# Substitutions in a nanobody against a Brumimicrobium DUF3081 protein

The target is a DUF3081 domain-containing protein from Brumimicrobium.

Target sequence: MKQDSKKQTELLKSIENFIITSNLTFRVEDDKGDYLFYLTSKSGLPFTFDVCDGYVEFYGDKSHDLINYYDSDFIEKTLKMIQSYLE

Starting nanobody, numbered sequentially rather than by an antibody scheme: QVQLVESGGGSVQAGGSLRLSCAASGSILSFYAVGWFRQAPGKEREGVAALFRRFGTEYYADSVKGRFTVSLDNAKNTVYLQMNSLKPEDTALYYCAANSDRYWISTGEEFFDYWGQGTQVTVSA

Modelled complex:
């Protein structure tokens, strides 16, 4: 398994755990090894993020953010970004 | 078409252990979430523990963390709930539940499509 595949798997599990333990409902679609997540903020605004090979990309109303897996804290950064879009 | 049947309920003294079983009549591999809910007298049904198979997450309610373990035996087509260090507040009707939708991930009971009849667990002081 490629190192980015292992990091992607670890991140996906961390995202699932965060969302479930936060009592959220999310939808996830997979396409060619990418995972597109659909969530709604507490105010009702939708946002999505795409867990790709080597990076995460956020598609929110405010910005278009990207987090690379080679950042040593990429899981923490991703979870904080999800949190920021939820609020 | 798929039926879930719980067993293993009963009466036990506080500090004791029980293992609940949930046998599925169809393939358990078709479920993306399988788990346990409980309803105590006069209370709303609550999620207790679940396996989310999409990415391998185990969920536990705060009240049962460290005491309960959910597991799956594919060969026996069965989901288990191992309950240790039982307390009187664990007294409830316990339900097995499952969801086959690969796209939704939720702990809300409204997202679980299949339910068992329930098995009673009673913990005396």
């Amino acid at each position: 398994m490629k190192q980015d595949s292992k990091k992607q798997t670890e991140l996906l599990k961390s995202i699932e755990n965060f969302i479930i333990t936060s009592n959220l409902t999310f939808r996830v679609e997979d396409d060619k090894g990418d995972y597109l997540f659909y969530l709604t903020s507490k105010s009702g605004l939708p946002f999505t993020f795409d867990v790709c090979d080597g990076y995460v990309e956020f598609y929110g109303d405010k910005s278009h953010d990207l987090i690379n897996y080679y950042d040593s804290d990429f899981i923490e950064k991703t979870l904080k970004m999800i949190q920021s879009y939820l609020e | 078409q798929v039926q879930l049947v719980e067993s293993g309920g009963g009466s036990v003294q506080a500090g004791g252990s029980l293992r609940l079983s949930c046998a599925a009549s169809g393939s358990i591999l078709s479920f993306y979430a399988v788990g346990w809910f409980r309803q105590a007298p006069g209370k709303e049904r609550e999620g207790v523990a679940a396996l989310f198979r999409r990415f391998g997450t185990e969920y536990y309610a705060d009240s049962v963390k460290g005491r309960f373990t959910v597991s799956l035996d594919n060969a026996k087509n069965t989901v288990y709930l191992q309950m240790n260090s039982l307390k009187p507040e664990d007294t409830a009707l316990y339900y097995c539940a499952a969801n086959s939708d690969r796209y939704w991930i939720s702990t809300g009971e409204e997202f679980f499509d299949y339910w068992g009849q329930g098995t009673q667990v009673t913990v005396s002081a």

All structures and outcomes here are computational predictions, not measurements.

## W104Q

Think of W104Q as a roughly neutral substitution for predicted binding. In the binder's CDR3 loop, Trp104 lies against target Thr25, Phe26 and Arg27, whereas glutamine only grazes Phe26. Losing that much contact at so little cost suggests that the indole ring is not a main anchor. The starting design remains the best design so far.

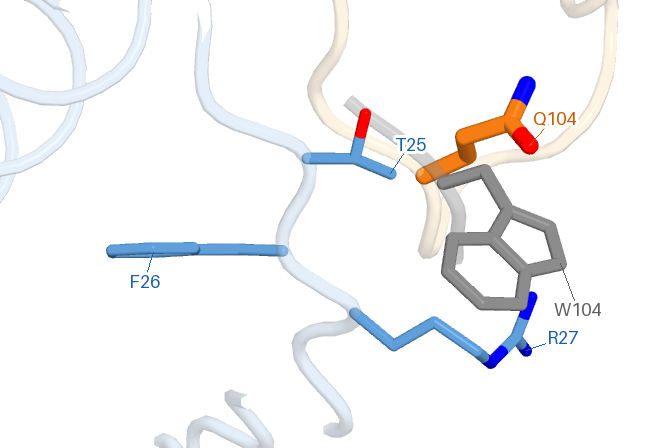
W104Q beside target Thr25, Phe26 and Arg27, with the old side chain in gray, the new one in orange and target residues in blue. Here and below, any dashes link polar atoms that lie close in one sampled model; a bond that most other predictions lack is treated as absent in the text.

## F52E

Introducing F52E into the binder sharply decreases its predicted affinity. Phe52, in CDR2, rests on Ile20 of the target's helix, and with glutamate the nanobody has no reliably predicted position. A carboxylate is costly to strip of water, and isoleucine offers no polar partner in return, which probably explains the loss. Phe52 stays.

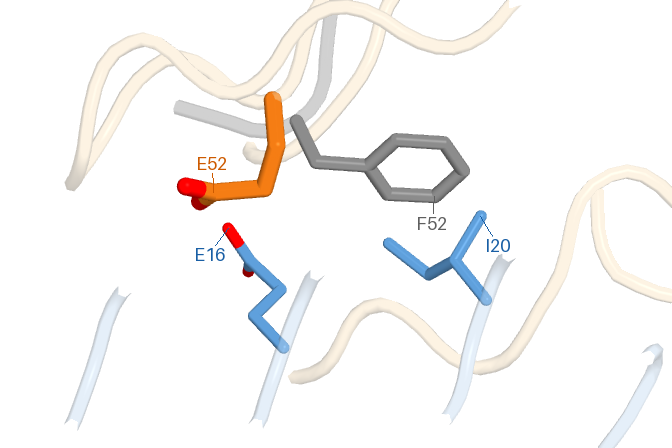
F52E laid onto the earlier design's pose, with target Glu16 and Ile20.

## F55Y

The model says F55Y weakens the interface. CDR2 residue Phe55 nestles among target Leu12, Glu16, Val28, Tyr35 and Phe37, where helix meets strands. Tyrosine adds only a hydroxyl, yet the binding geometry becomes uncertain. This largely nonpolar pocket may lack the room or the hydrogen-bond partner for it, and phenylalanine is kept.

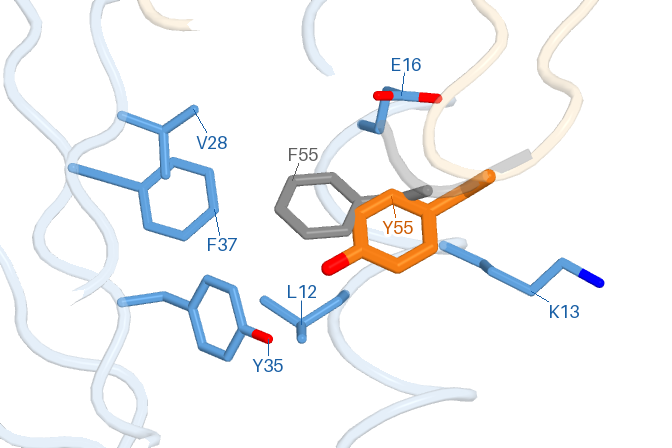
F55Y among target Leu12, Lys13, Glu16, Val28, Tyr35 and Phe37.

## I105K

I105K raises a flag for a large predicted loss of affinity. Ile105, in CDR3, touches target Glu16, Phe26 and Val28, and its backbone hydrogen-bonds to that of Phe26. The lysine variant cannot be placed with confidence, plausibly because it brings a charge against nonpolar side chains. It is dropped.

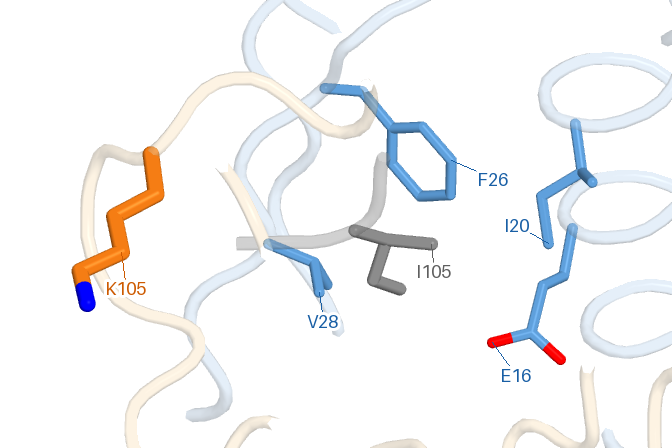
I105K overlaid on the earlier design's pose, with target Glu16, Ile20, Phe26 and Val28.

## R54H/Y59V

Predicted binding after R54H/Y59V is reduced, tentatively. In CDR2, Arg54 touches target Val28, hydrogen-bonds to its backbone and forms a salt bridge with Asp30, while binder Tyr59 leans on target Ile20. The variant yields no dependable arrangement. Both replacements are shorter and may fall short of their partners, but neither can be blamed alone, and neither is kept.

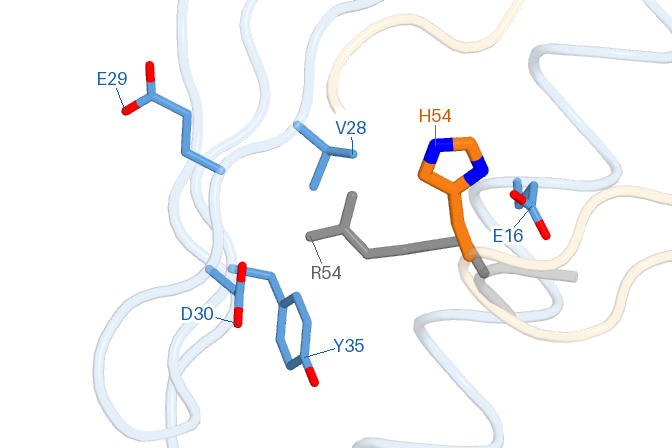
R54H near target Glu16, Val28, Glu29, Asp30 and Tyr35.

## R54K

For R54K, the direction of predicted binding is upward. Lysine sits against target Val28 and Tyr35, here without arginine's hydrogen bond or salt bridge. Binder Tyr32, in CDR1, now hydrogen-bonds to target Glu16 and meets Phe26 and Val28.

CDR3 meanwhile gives up the salt bridge from Arg102 to target Asp30, the backbone pairing of Tyr103 with target Val28, and the hydrogen bond from Ser106 to target Thr25. The slimmer lysine may let the loops settle differently, with the recruitment of Tyr32 outweighing these losses. This variant becomes the best design so far.

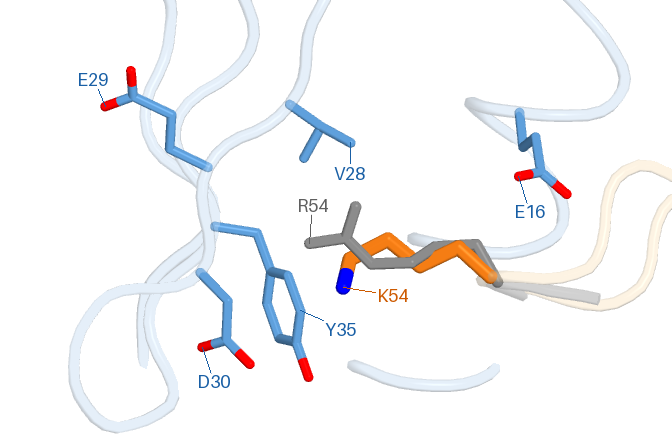
R54K near target Glu16, Val28, Glu29, Asp30 and Tyr35.

## F55K/Y103W

Think of F55K/Y103W as a major downgrade to predicted binding. Binder Phe55 fills its pocket, and Tyr103 in CDR3 touches and hydrogen-bonds to target Arg27. With both replaced, no convincing complex emerges. A charge in the pocket is a likely cause, although the bulkier tryptophan could contribute. Both substitutions are discarded.

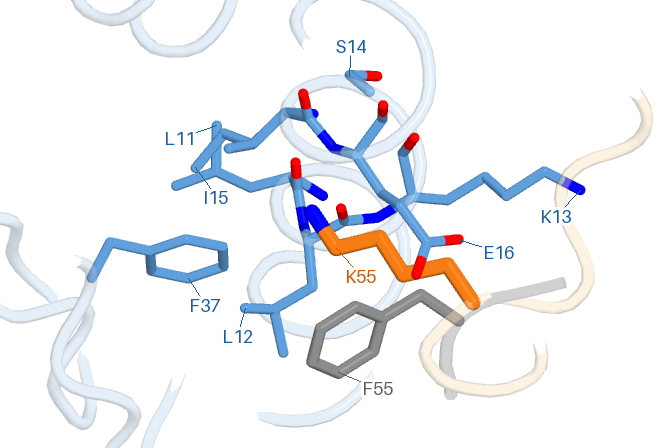
F55K laid onto the earlier design's pose, with target Leu11 through Glu16 and Phe37.

## F52L

Introducing F52L decreases the binder's computed affinity. Leucine still reaches target Ile20 and also touches Glu16, but the backbones of binder Phe55, Gly56 and Thr57 lose their hydrogen bonds to that glutamate. The ring may therefore help position CDR2, a job that hydrophobicity alone does not do. Phe52 is retained.

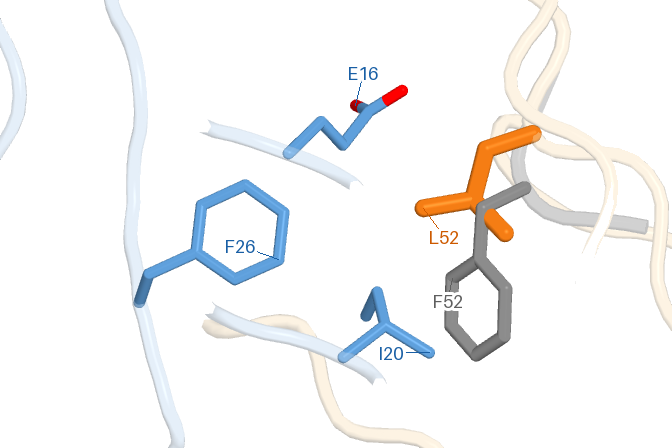
F52L beside target Glu16, Ile20 and Phe26.

## T57D

The model says T57D greatly weakens the interface. Thr57, in CDR2, fits against target Glu16, Asn17 and Ile20, hydrogen-bonding to Glu16 and the backbone of Asn17. Aspartate gains a salt bridge with target Lys13, but loses the Ile20 contact and replaces the side-chain hydrogen bond to Glu16 with a nearby like charge. Binder Tyr32 loses its contacts too. Repulsion and lost packing apparently outweigh the new ion pair, so threonine stays.

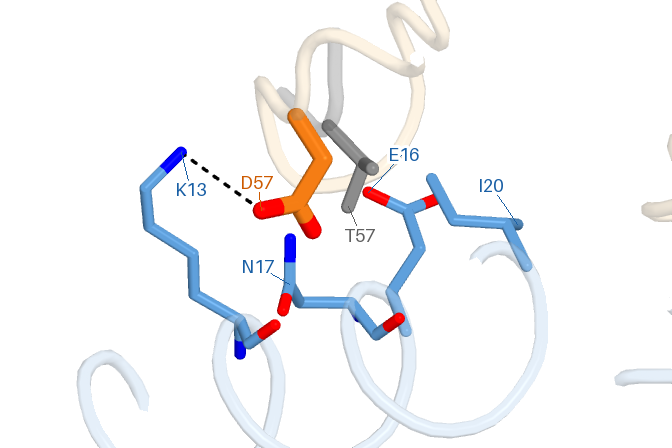
T57D with target Lys13, Glu16, Asn17 and Ile20.

## I105T

I105T is flagged for a possible loss of predicted affinity. Binder Ile105 presses on target Phe26 and pairs with its backbone, whereas threonine merely brushes target Leu24. Binder Ser106 also loses contact with target Thr25. Although branched like isoleucine, threonine may be too small and polar to hold this stretch of CDR3 in place. It is not adopted.

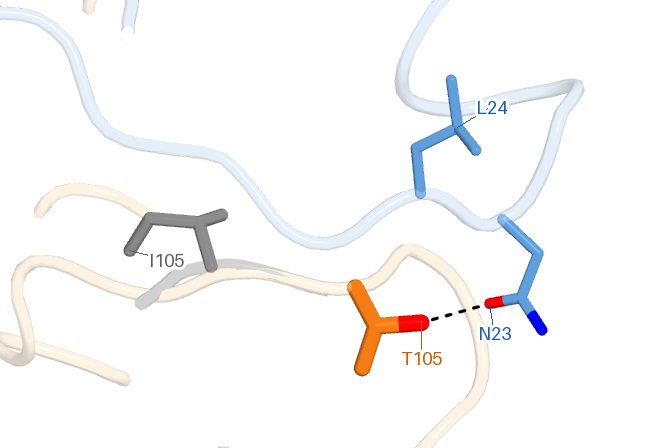
I105T with the old binder laid onto the new pose, beside target Asn23 and Leu24.

## R102E/T107I

Predicted binding after R102E/T107I is improved, tentatively. In CDR3, position 107 exchanges a hydrogen bond to target Asn23 for packing against it. Position 102 has no persistent target contact as either arginine or glutamate. These contacts do not clearly explain the gain, and the credit cannot be divided. Both substitutions join R54K in the best design so far.

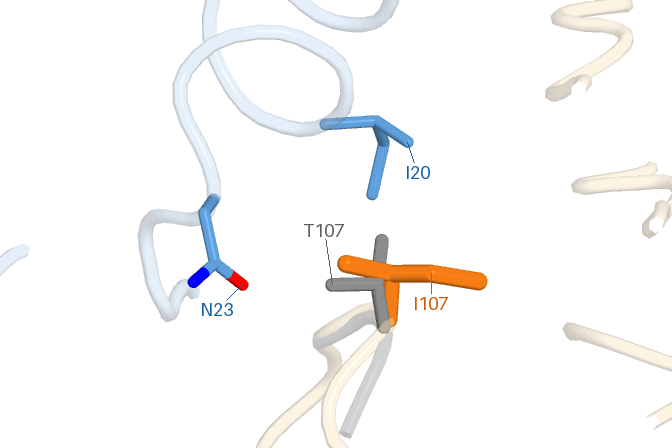
T107I beside target Ile20 and Asn23.

## G56E

For G56E, predicted binding heads steeply downward. The backbone of CDR2 residue Gly56 hydrogen-bonds to target Glu16, and glutamate trades that bond for a salt bridge with target Lys13. Binder Tyr59 picks up target Thr21, but binder Thr57 loses its bond to the backbone of target Asn17. The loop may need glycine's small size and flexibility to lie close to the helix. Gly56 stays.

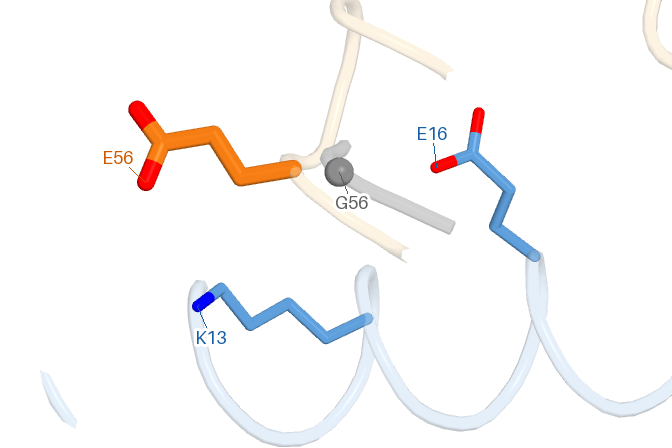
G56E near target Lys13 and Glu16.

## I105W

Think of I105W as a severe downgrade to expected binding. Isoleucine's packing and backbone pairing with target Phe26 give way to an uncertain placement of the binder. Tryptophan is hydrophobic but probably too bulky. Taken with lysine and threonine, it suggests that this site selects for size as well as nonpolar character. Ile105 is kept.

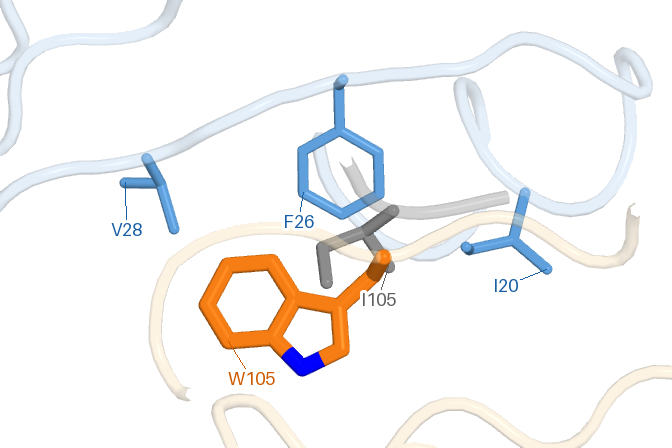
I105W with target Ile20, Phe26 and Val28.

## F55L/S106A

Introducing F55L/S106A greatly decreases predicted affinity. Beforehand, binder Phe55 occupies its pocket, while Ser106 in CDR3 touches target Thr25 and hydrogen-bonds to the backbone of Leu24. Afterward, the complex is too uncertain to read. Leucine may underfill the pocket and alanine lacks serine's hydroxyl, so either could matter. Neither goes forward.

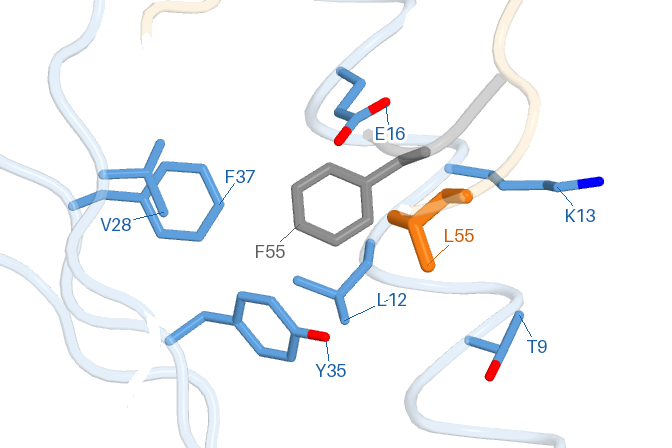
F55L among target Thr9, Leu12, Lys13, Glu16, Val28, Tyr35 and Phe37.

## Y59F

The model says Y59F leaves the interface essentially intact. Either ring at this CDR2 position rests on target Ile20, which suggests that the hydroxyl adds little. With no clear gain, the best design so far keeps Tyr59.

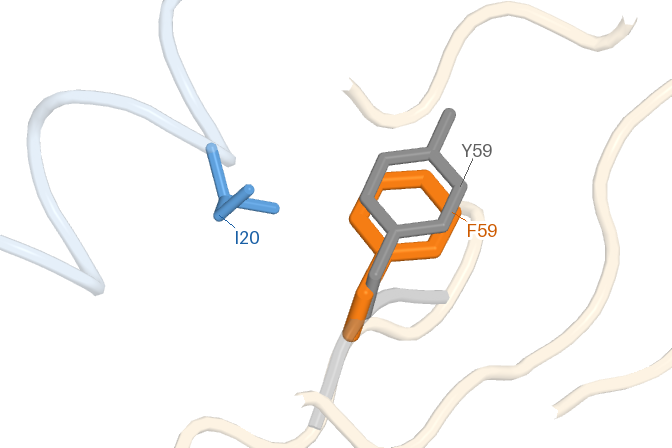
Y59F beside target Ile20.

## K54N

K54N raises a flag for a large drop in computed affinity. In the best design so far, binder Lys54 lies along target Val28 and Tyr35 and now also forms a salt bridge with Asp30. Asparagine only skims target Glu16 and Val28, and binder Tyr32 loses its hydrogen bond to target Glu16 and its contact with Phe26.

New contacts from binder Tyr59 and Ser106 to target Thr21 and Thr25, respectively, do not compensate. Length and positive charge both seem useful here, and lysine stays.

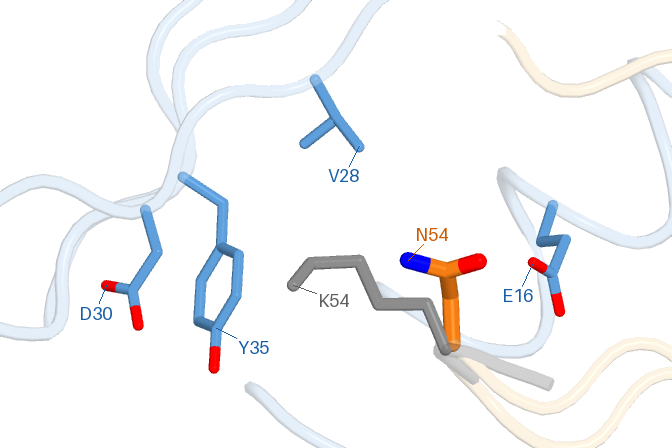
K54N near target Glu16, Val28, Asp30 and Tyr35.

## I107R

Predicted binding after I107R is improved, tentatively. Arginine keeps isoleucine's contact with target Asn23 and extends to Ile20, packing against it and hydrogen-bonding to its backbone. A long chain tipped with hydrogen-bond donors appears to suit the end of this helix, even though binder Ser106 loses its bond to the backbone of target Leu24. This variant becomes the best design so far.

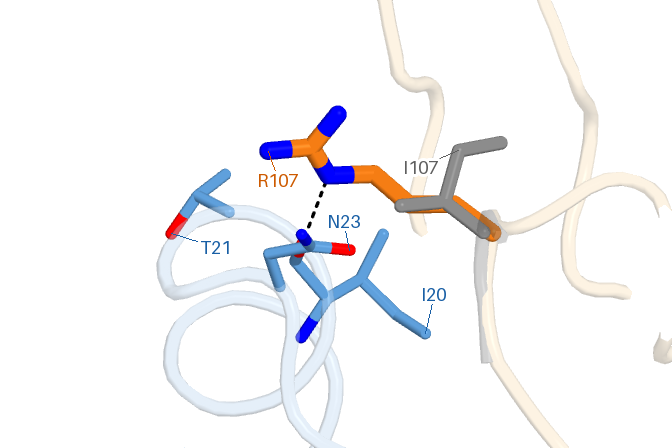
I107R with target Ile20, Thr21 and Asn23.

## F52P/R107Y

For F52P/R107Y, the direction of modelled binding is sharply downward. Binder Phe52 and Arg107 both contact target Ile20, and replacing them leaves no trustworthy binding geometry. Proline removes the aromatic ring and may distort CDR2, while tyrosine may fail to reproduce arginine's hydrogen bond. Their effects cannot be separated, and both are dropped.

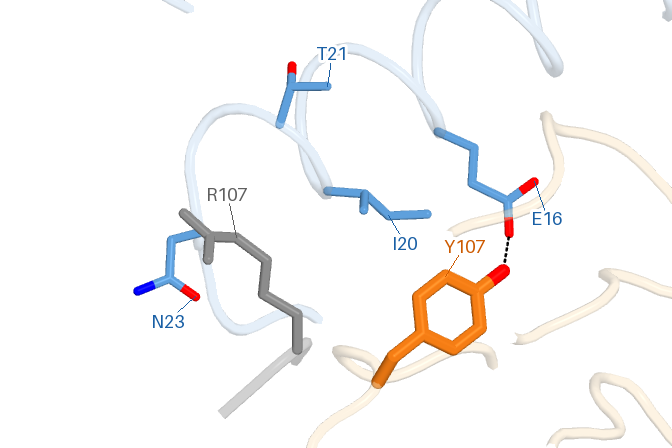
R107Y near target Glu16, Ile20, Thr21 and Asn23.

## F52L/F55Y

Think of F52L/F55Y as a large downgrade to predicted binding. Binder Phe52 covers target Ile20, and binder Phe55 meets target Leu12, Lys13, Glu16, Tyr35 and Phe37. The variant finds no well-defined position. Each substitution is unfavorable alone in an earlier design, and their costs appear to compound. Both phenylalanines stay.

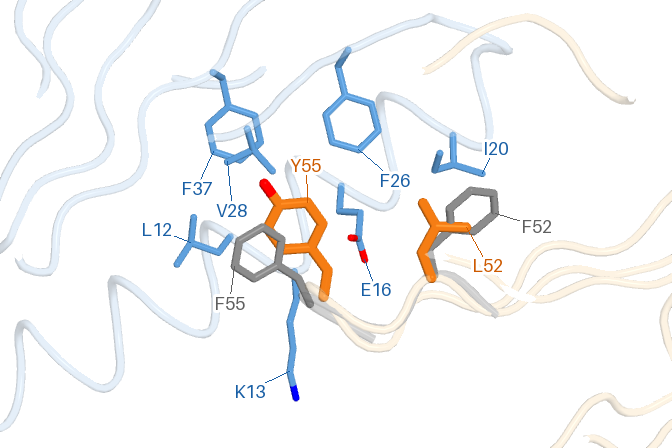
F52L/F55Y laid onto the earlier design's pose, with target Leu12, Lys13, Glu16, Ile20, Phe26, Val28 and Phe37.

## The final design: R54K/R102E/T107R

The best design overall carries R54K/R102E/T107R, with position 107 reached by way of isoleucine. It is predicted to bind far better than the starting nanobody, and its interface is modelled with confidence.

Final sequence: QVQLVESGGGSVQAGGSLRLSCAASGSILSFYAVGWFRQAPGKEREGVAALFRKFGTEYYADSVKGRFTVSLDNAKNTVYLQMNSLKPEDTALYYCAANSDEYWISRGEEFFDYWGQGTQVTVSA

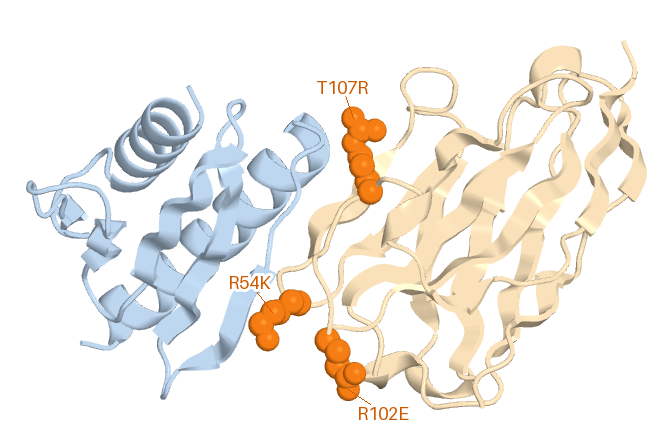
The whole final complex, with the target in pale blue, the binder in pale orange and the side chains that differ from the start as orange spheres.

## What this target wants from a binder

The predictions favor a CDR2 that fits closely against the target's helix. Binder Phe52 covers target Ile20, and binder Phe55 fills the pocket beside target Leu12, Tyr35 and Phe37. Target Glu16 accepts hydrogen bonds from the binder's backbone at positions 55 to 57 and from binder Tyr32 and Thr57, an arrangement that suits glycine at 56 and threonine at 57. At binder position 54, lysine does best among the residues tried, reaching target Val28, Tyr35 and Asp30.

In CDR3, they favor a medium-sized nonpolar isoleucine at 105, its backbone paired with target Phe26, and a long arginine at 107, reaching target Ile20. Binder position 104 tolerates glutamine and position 59 tolerates phenylalanine, while the contribution of Glu102 is unresolved.

They disfavor charge or altered shape at binder positions 52, 55 and 105, a short side chain at 54, and acidic residues at 56 or 57, even when these form a salt bridge with target Lys13.